Biochemist: The target is the divalent-cation tolerance protein CutA from Shewanella.

Target sequence: MQNKLLLVITTLPSKESATELAKELIEKKLAACIQISAPVCSIYLWQDKVCEEQEYQLQIKCTQACYSVLEQTISQRHPYQVPEIIAIAINDGLPEYINWVNEVTST

Starting minibinder: SNHILTPYEQGLRNIRFLFELAFEQMEKGEDSEAVERTNIQALERYLERAEEEGIREILREHIRVLKEYIGSGEFEEVARALYEEVKAQ

Modelled complex:
Amino acid sequence: MQNKLLLVITTLPSKESATELAKELIEKKLAACIQISAPVCSIYLWQDKVCEEQEYQLQIKCTQACYSVLEQTISQRHPYQVPEIIAIAINDGLPEYINWVNEVTST
Amino acid sequence: SNHILTPYEQGLRNIRFLFELAFEQMEKGEDSEAVERTNIQALERYLERAEEEGIREILREHIRVLKEYIGSGEFEEVARALYEEVKAQ
Repeated sequence: MQNKLLLVITTLPSKESATELAKELIEKKLAACIQISAPVCSIYLWQDKVCEEQEYQLQIKCTQACYSVLEQTISQRHPYQVPEIIAIAINDGLPEYINWVNEVTST
Repeated sequence: SNHILTPYEQGLRNIRFLFELAFEQMEKGEDSEAVERTNIQALERYLERAEEEGIREILREHIRVLKEYIGSGEFEEVARALYEEVKAQ
């Protein structure tokens, strides 16, 4: 079966660390394209308190074949012990773009 | 330009990368047994997702062998030997 494309989301506390991670994933051909968001506000419960922090979201386009290595790389670089790493299946897209993602991550 | 990797070749690249990440952690002098277990778990997570049967067989064997050496002081040496076998393919 052709590689299924994934959108992987992870969030880092600094622009610098987000940029370094993104460049590594691209250089290792684990991802084809990554957007780094403007600062986002993360709101969550921790120890029964509502916390609010500024973070940077990485929007990573990759393939299922690369996911496990991509996940481990993110985990190892991430400053948090349990980082946010989630994958969303991409059901459809521009065929030329889908082909390009597959090509760059399989070379 | 670059040739397109077969599913088997892609799997070998994945295994090589997972070992390289493990060696990086061991070189930083982190808790050796905790690092060893984390890296076995990474291989186990990949095994859950891998579809190519040859790669699945390699992962099962590597996981089995590495588990015997957790905390032994020989884990890294064994891991590097397995890594070299993957590279030789």

Structural biologist: All structures and outcomes here are computed rather than measured, with each effect judged by comparing predicted interfaces.

Biochemist: What does Gln10Asp do in the binder's first helix?

Structural biologist: Predicted binding is weaker. Gln10 lightly brushes the target's Ala65, Cys66, Thr105 and Ser106, while the shorter aspartate grazes only Ala65 and Thr105. The binder's Arg13 also loses its hydrogen bond to the target's Lys29 backbone, possibly distracted by the nearby negative charge. The starting design remains the incumbent.

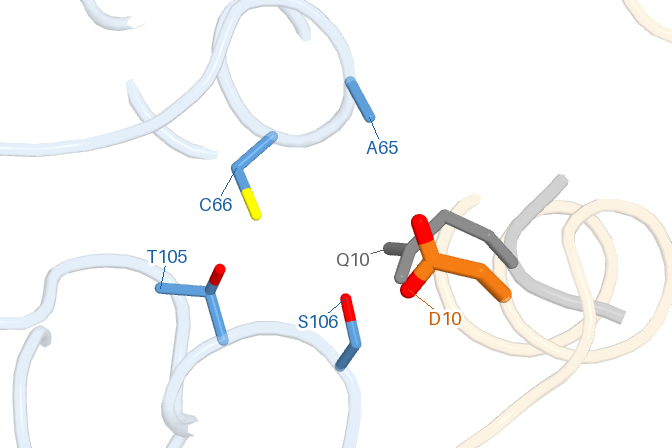
Gln10Asp beside the target's Ala65, Cys66, Thr105 and Ser106, with the old side chain gray, the new one orange and target residues blue. These views use one predicted model apiece and draw its polar contacts as dashes; the text goes by what most predictions agree on, which may be fewer bonds.

Biochemist: And Arg45Thr, in the second helix?

Structural biologist: Predicted affinity decreases sharply. Arg45 forms a salt bridge with the target's Glu71 and a hydrogen bond with Gln72. Threonine, short and uncharged, makes neither. Hydrogen bonds from the binder's Arg13 to target Thr107 and from its Arg49 to target Ser68 also disappear.

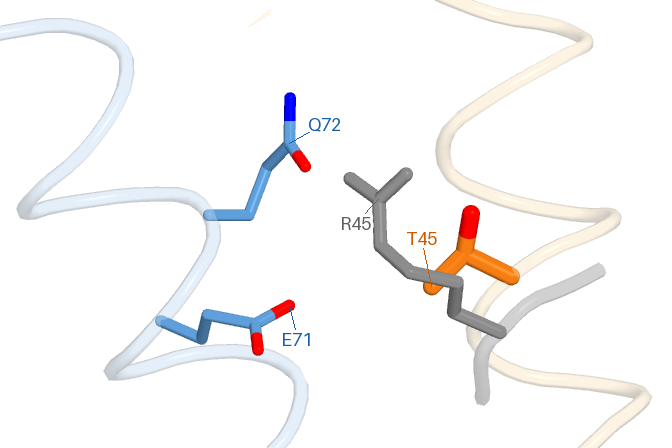
Arg45Thr with the target's Glu71 and Gln72.

Biochemist: How does a candidate with Asn2His and Glu24Leu fare?

Structural biologist: Its predicted binding is much weaker, and it cannot be placed reliably on the target. Asn2, in the N-terminal loop, has no lasting contact to lose. Glu24, in the first helix, hydrogen-bonds to the target's Gln76 and pairs with Arg77, which leucine cannot do. That makes Glu24Leu the likelier cause, though the two are not separated.

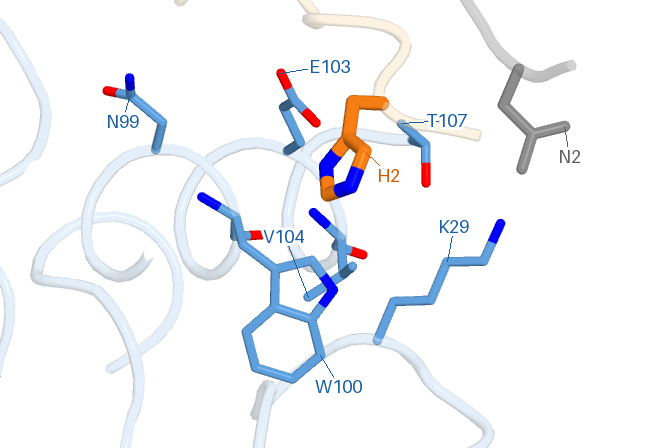
Asn2His laid onto the incumbent's pose, near target residues including Lys29, Glu103 and Thr107.

Biochemist: What about Arg45Ala?

Structural biologist: Predicted affinity decreases greatly, and no dependable bound arrangement emerges. A methyl group cannot replace arginine's bonds to the target's Glu71 and Gln72. Together with threonine, this suggests the position needs reach and positive charge.

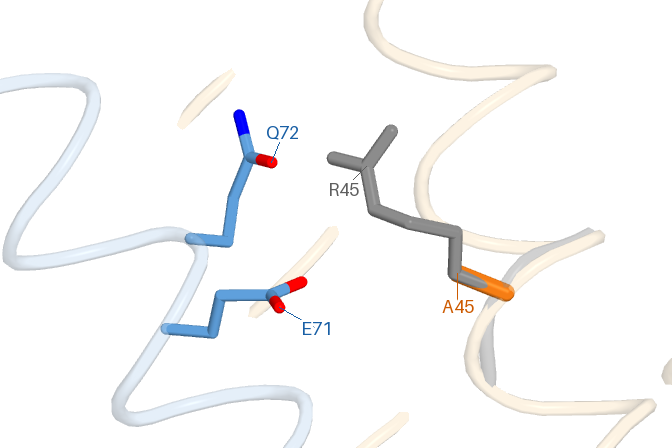
Arg45Ala laid onto the incumbent's pose, with the target's Glu71 and Gln72.

Biochemist: What happens with Ala42Glu, also in the second helix?

Structural biologist: Binding is predicted to be far weaker, with the binder's placement uncertain. Ala42 sits against the target's Gln72. Glutamate may be too large for that spot, and it could bring a like charge near the target's Glu71.

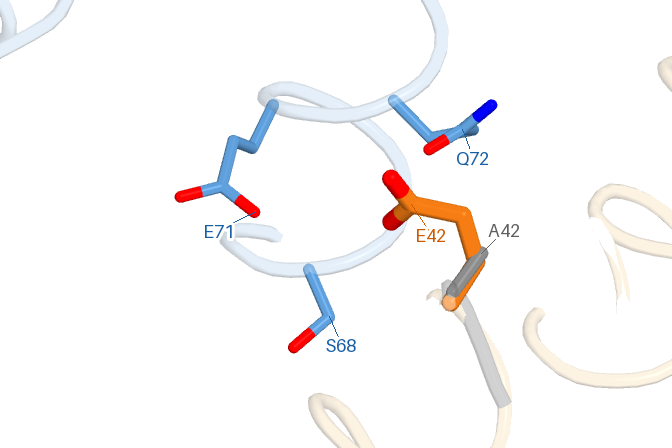
Ala42Glu laid onto the incumbent's pose, with the target's Ser68, Glu71 and Gln72.

Biochemist: Take Phe17Val with Leu21Gln, both in the first helix.

Structural biologist: There is a large decrease in predicted affinity, and no trustworthy complex. Phe17 lies against the target's Lys28, Leu30 and Val69, and Leu21 against Gln72, Thr73 and Gln76. One substitution shrinks a hydrophobic side chain and the other makes one polar, so either could undermine this patch.

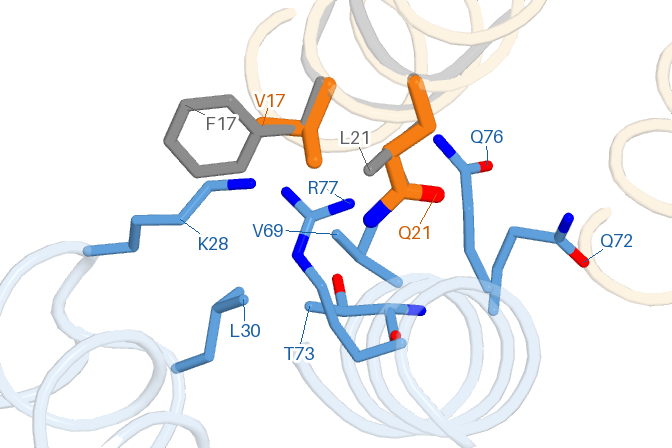
Phe17Val and Leu21Gln laid onto the incumbent's pose, with target residues including Leu30, Val69, Thr73 and Gln76.

Biochemist: What does Asn2Glu do?

Structural biologist: Predicted binding is stronger. Where asparagine has no steady partner, glutamate forms a salt bridge with the target's Lys29, and both rests against and hydrogen-bonds to Thr107. Its length and negative charge seem to tether the loop. This candidate becomes the incumbent.

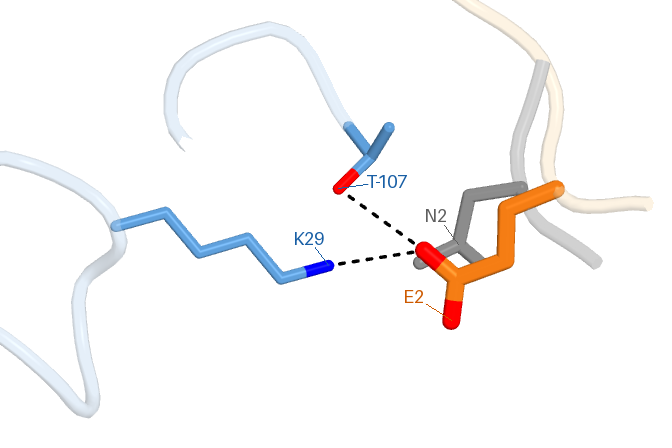
Asn2Glu with the target's Lys29 and Thr107.

Biochemist: On that background, what about Glu2Lys with Leu18Ala?

Structural biologist: Predicted affinity decreases steeply, and the docking becomes unreliable. Lysine puts a positive charge where Glu2 pairs with the target's Lys29. Alanine removes most of the first-helix side chain that covers the target's Val69 and Gln72. Both plausibly hurt, in unknown proportions.

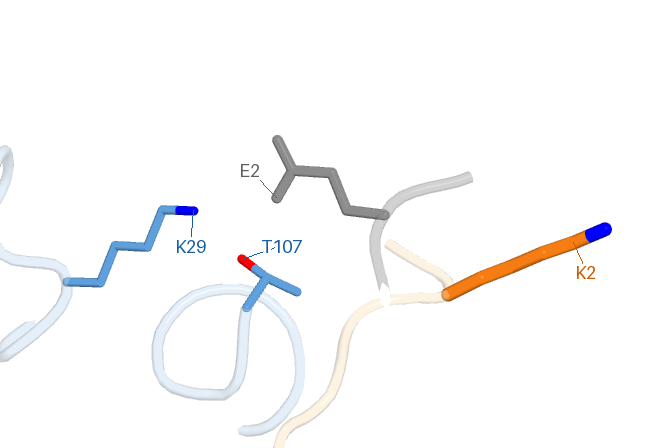
Glu2Lys laid onto the incumbent's pose, with the target's Lys29 and Thr107.

Biochemist: And Ile4Gln with Gln10Ile?

Structural biologist: Predicted affinity increases. In the loop, Gln4 only skims the target's Glu103, Ser106 and Thr107, as isoleucine does, adding a faint touch on Asn102. Ile10 settles against the target's Ser106, replacing glutamine's glancing contacts. That firmer nonpolar fit may explain the gain, but neither substitution is isolated. Both join Glu2 in the new incumbent.

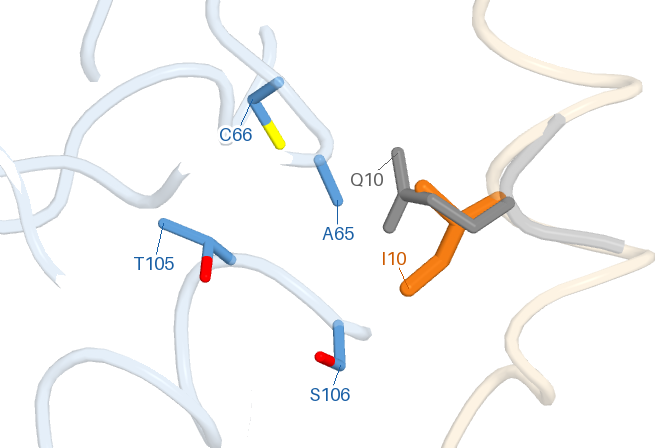
Gln10Ile with the target's Ala65, Cys66, Thr105 and Ser106.

Biochemist: How about Asn14Gln, in the first helix?

Structural biologist: The candidate's predicted binding is much weaker. Asn14 hydrogen-bonds to the backbone of the target's Ala65 and leans on Val69. Glutamine keeps the Val69 contact but loses the bond, presumably because its extra methylene displaces the amide.

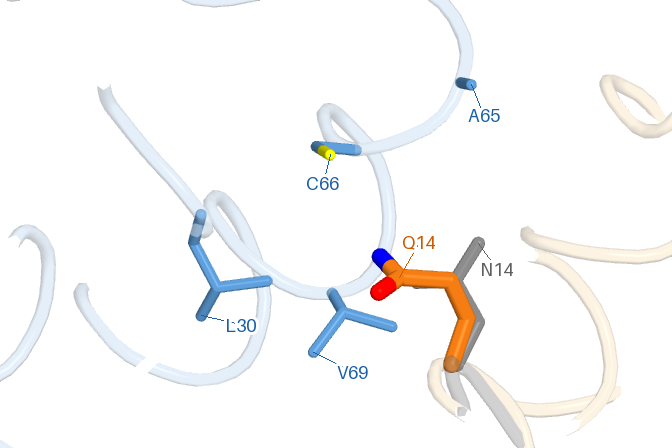
Asn14Gln with the target's Leu30, Ala65, Cys66 and Val69.

Biochemist: What does Leu21Tyr do?

Structural biologist: It brings a large decrease in predicted affinity. Of leucine's three target partners, tyrosine keeps only Gln76, and without the backbone hydrogen bond. The binder's Leu18 loses target Gln72, Glu24 loses its hydrogen bond to Gln76, and Gln25 pulls away from that residue too. The binder's Ala42 and Arg49 gain contacts with target Gln72 and Ser68, respectively, but the ring seems too bulky for the first helix to stay seated.

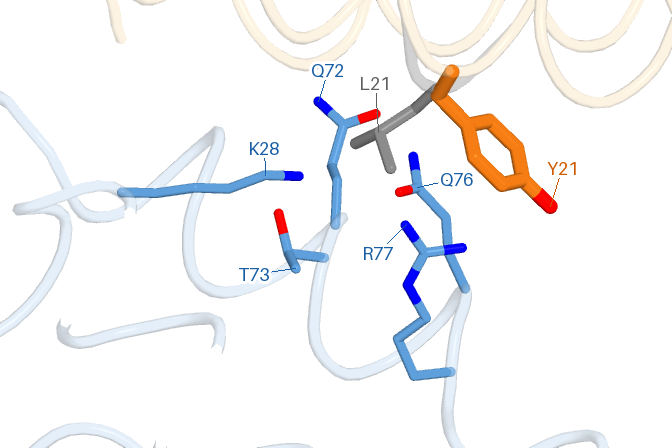
Leu21Tyr with the target's Lys28, Gln72, Thr73, Gln76 and Arg77.

Biochemist: What comes of Ile10Asp with Phe17Met?

Structural biologist: Predicted binding is far weaker. Methionine keeps phenylalanine's target partners, Lys28, Leu30 and Val69, but aspartate gives up Ser106 and just grazes Ala65. Although the binder's Gln4 gains a hydrogen bond to Ser106, its Arg13 loses those to the target's Lys29 and Thr107 backbones. The echo of Gln10Asp points to aspartate, without clearing methionine.

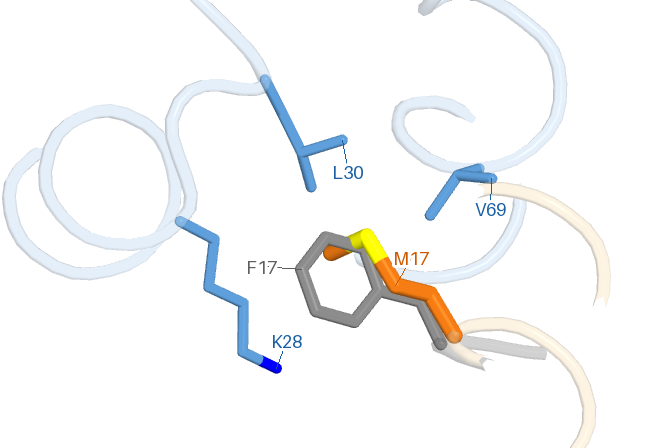
Phe17Met with the target's Lys28, Leu30 and Val69.

Biochemist: And Leu18Phe with Arg49His?

Structural biologist: Affinity is predicted to decrease. Phe18 keeps the target's Val69 and Gln72 and adds Ser68, while the binder's Arg45 gains close contact with Glu71. However, Arg49 in the second helix lies against the target's Tyr67, hydrogen-bonds to Ser68 and forms a salt bridge with Glu71, whereas histidine merely brushes Gln64 and Ser68. Those losses probably outweigh the gains, though the ring's own effect is unknown.

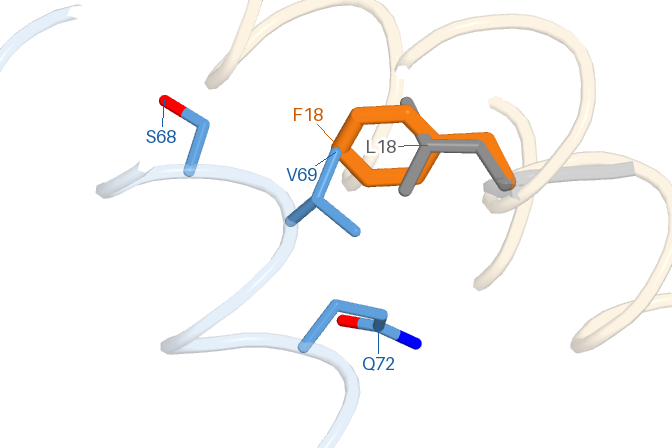
Leu18Phe with the target's Ser68, Val69 and Gln72.

Biochemist: What about Asn14Pro?

Structural biologist: Predicted binding is much weaker, with no convincing placement on the target. Proline has no side-chain amide to offer the target's Ala65 backbone, and it may also distort the binder's helix.

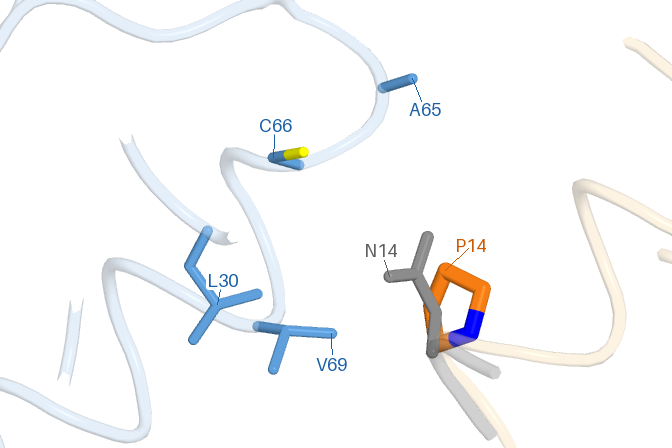
Asn14Pro laid onto the incumbent's pose, with the target's Leu30, Ala65, Cys66 and Val69.

Biochemist: How does Leu21Phe compare?

Structural biologist: Predicted affinity decreases substantially. Phenylalanine holds the target's Gln72 and Thr73 but loses Gln76. The binder's Gln25 and Ala42 lose their contacts with target Gln76 and Gln72, respectively, although Gln4 gains a hydrogen bond to Ser106. As with tyrosine, an aromatic ring appears to fit poorly here.

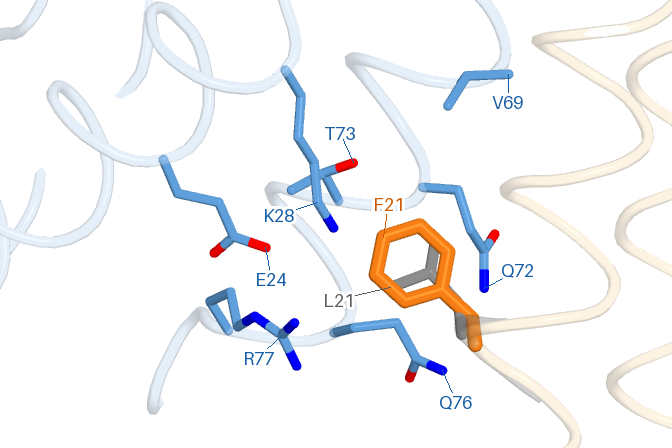
Leu21Phe with target residues including Gln72, Thr73 and Gln76.

Biochemist: And Glu24Thr with Arg49Lys?

Structural biologist: The pair makes predicted binding far weaker. Threonine stays only faintly in touch with the target's Gln76 and Arg77, losing glutamate's hydrogen bond and salt bridge. Lysine still lies against the target's Tyr67 but, despite its charge, loses the bonds to Ser68 and Glu71. Either loss could be responsible.

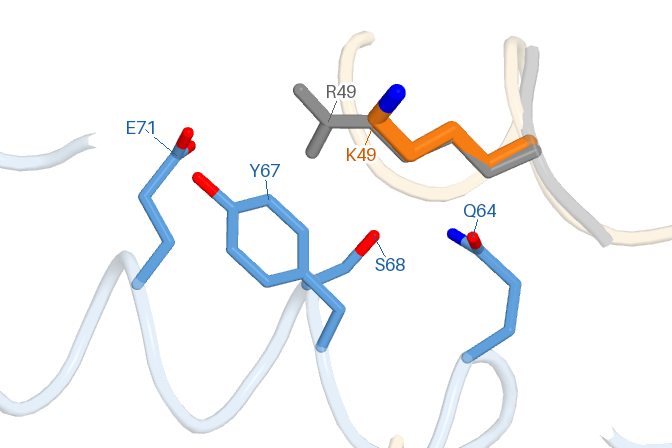
Arg49Lys with the target's Gln64, Tyr67, Ser68 and Glu71.

Biochemist: Which design comes out best overall?

Structural biologist: The incumbent carrying Asn2Glu, Ile4Gln and Gln10Ile. Its predicted binding is much stronger than the starting design's, and its interface is modelled with confidence.

Final sequence: SEHQLTPYEIGLRNIRFLFELAFEQMEKGEDSEAVERTNIQALERYLERAEEEGIREILREHIRVLKEYIGSGEFEEVARALYEEVKAQ

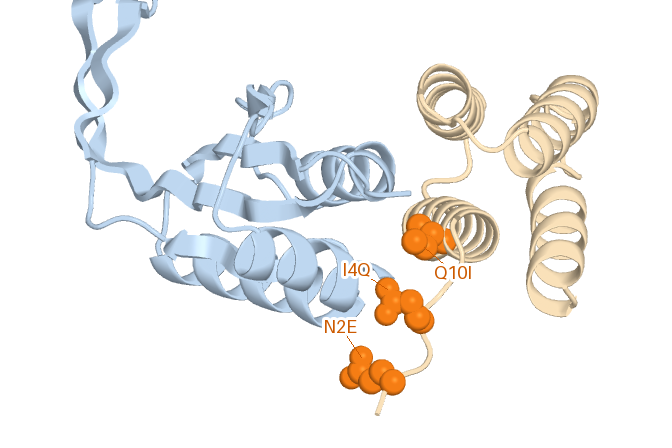
The final complex, with the target pale blue, the binder pale orange and side chains that differ from the start as orange spheres.

Biochemist: So what does this target want from a binder?

Structural biologist: The predictions favor a hydrophobic center on the binder's first helix, with Phe17, Leu18 and Leu21 covering the target's Leu30, Val69, Gln72 and Thr73. Around it they favor polar side chains of the proper reach: Arg13 for the backbones of target Lys29, Thr105 and Thr107, Asn14 for the Ala65 backbone, and Glu24 for Gln76 and Arg77. On the second helix, they favor a small residue at 42 and arginines at 45 and 49 facing the target's Glu71.

Near the target's C-terminus, the binder's Leu5 holds Ser106 through packing and a backbone hydrogen bond, and isoleucine at 10, seen only alongside Gln4, adds nonpolar contact. Glutamate at 2 is favored too, although its bonds to target Lys29 and Thr107 are not among the final model's steady contacts.

The predictions argue against aspartate at 10, glutamine or proline at 14, aromatic rings at 21, glutamate at 42 and short, uncharged residues at 45. The preferences at 17, 18, 24 and 49 are less certain, since those positions change only in pairs.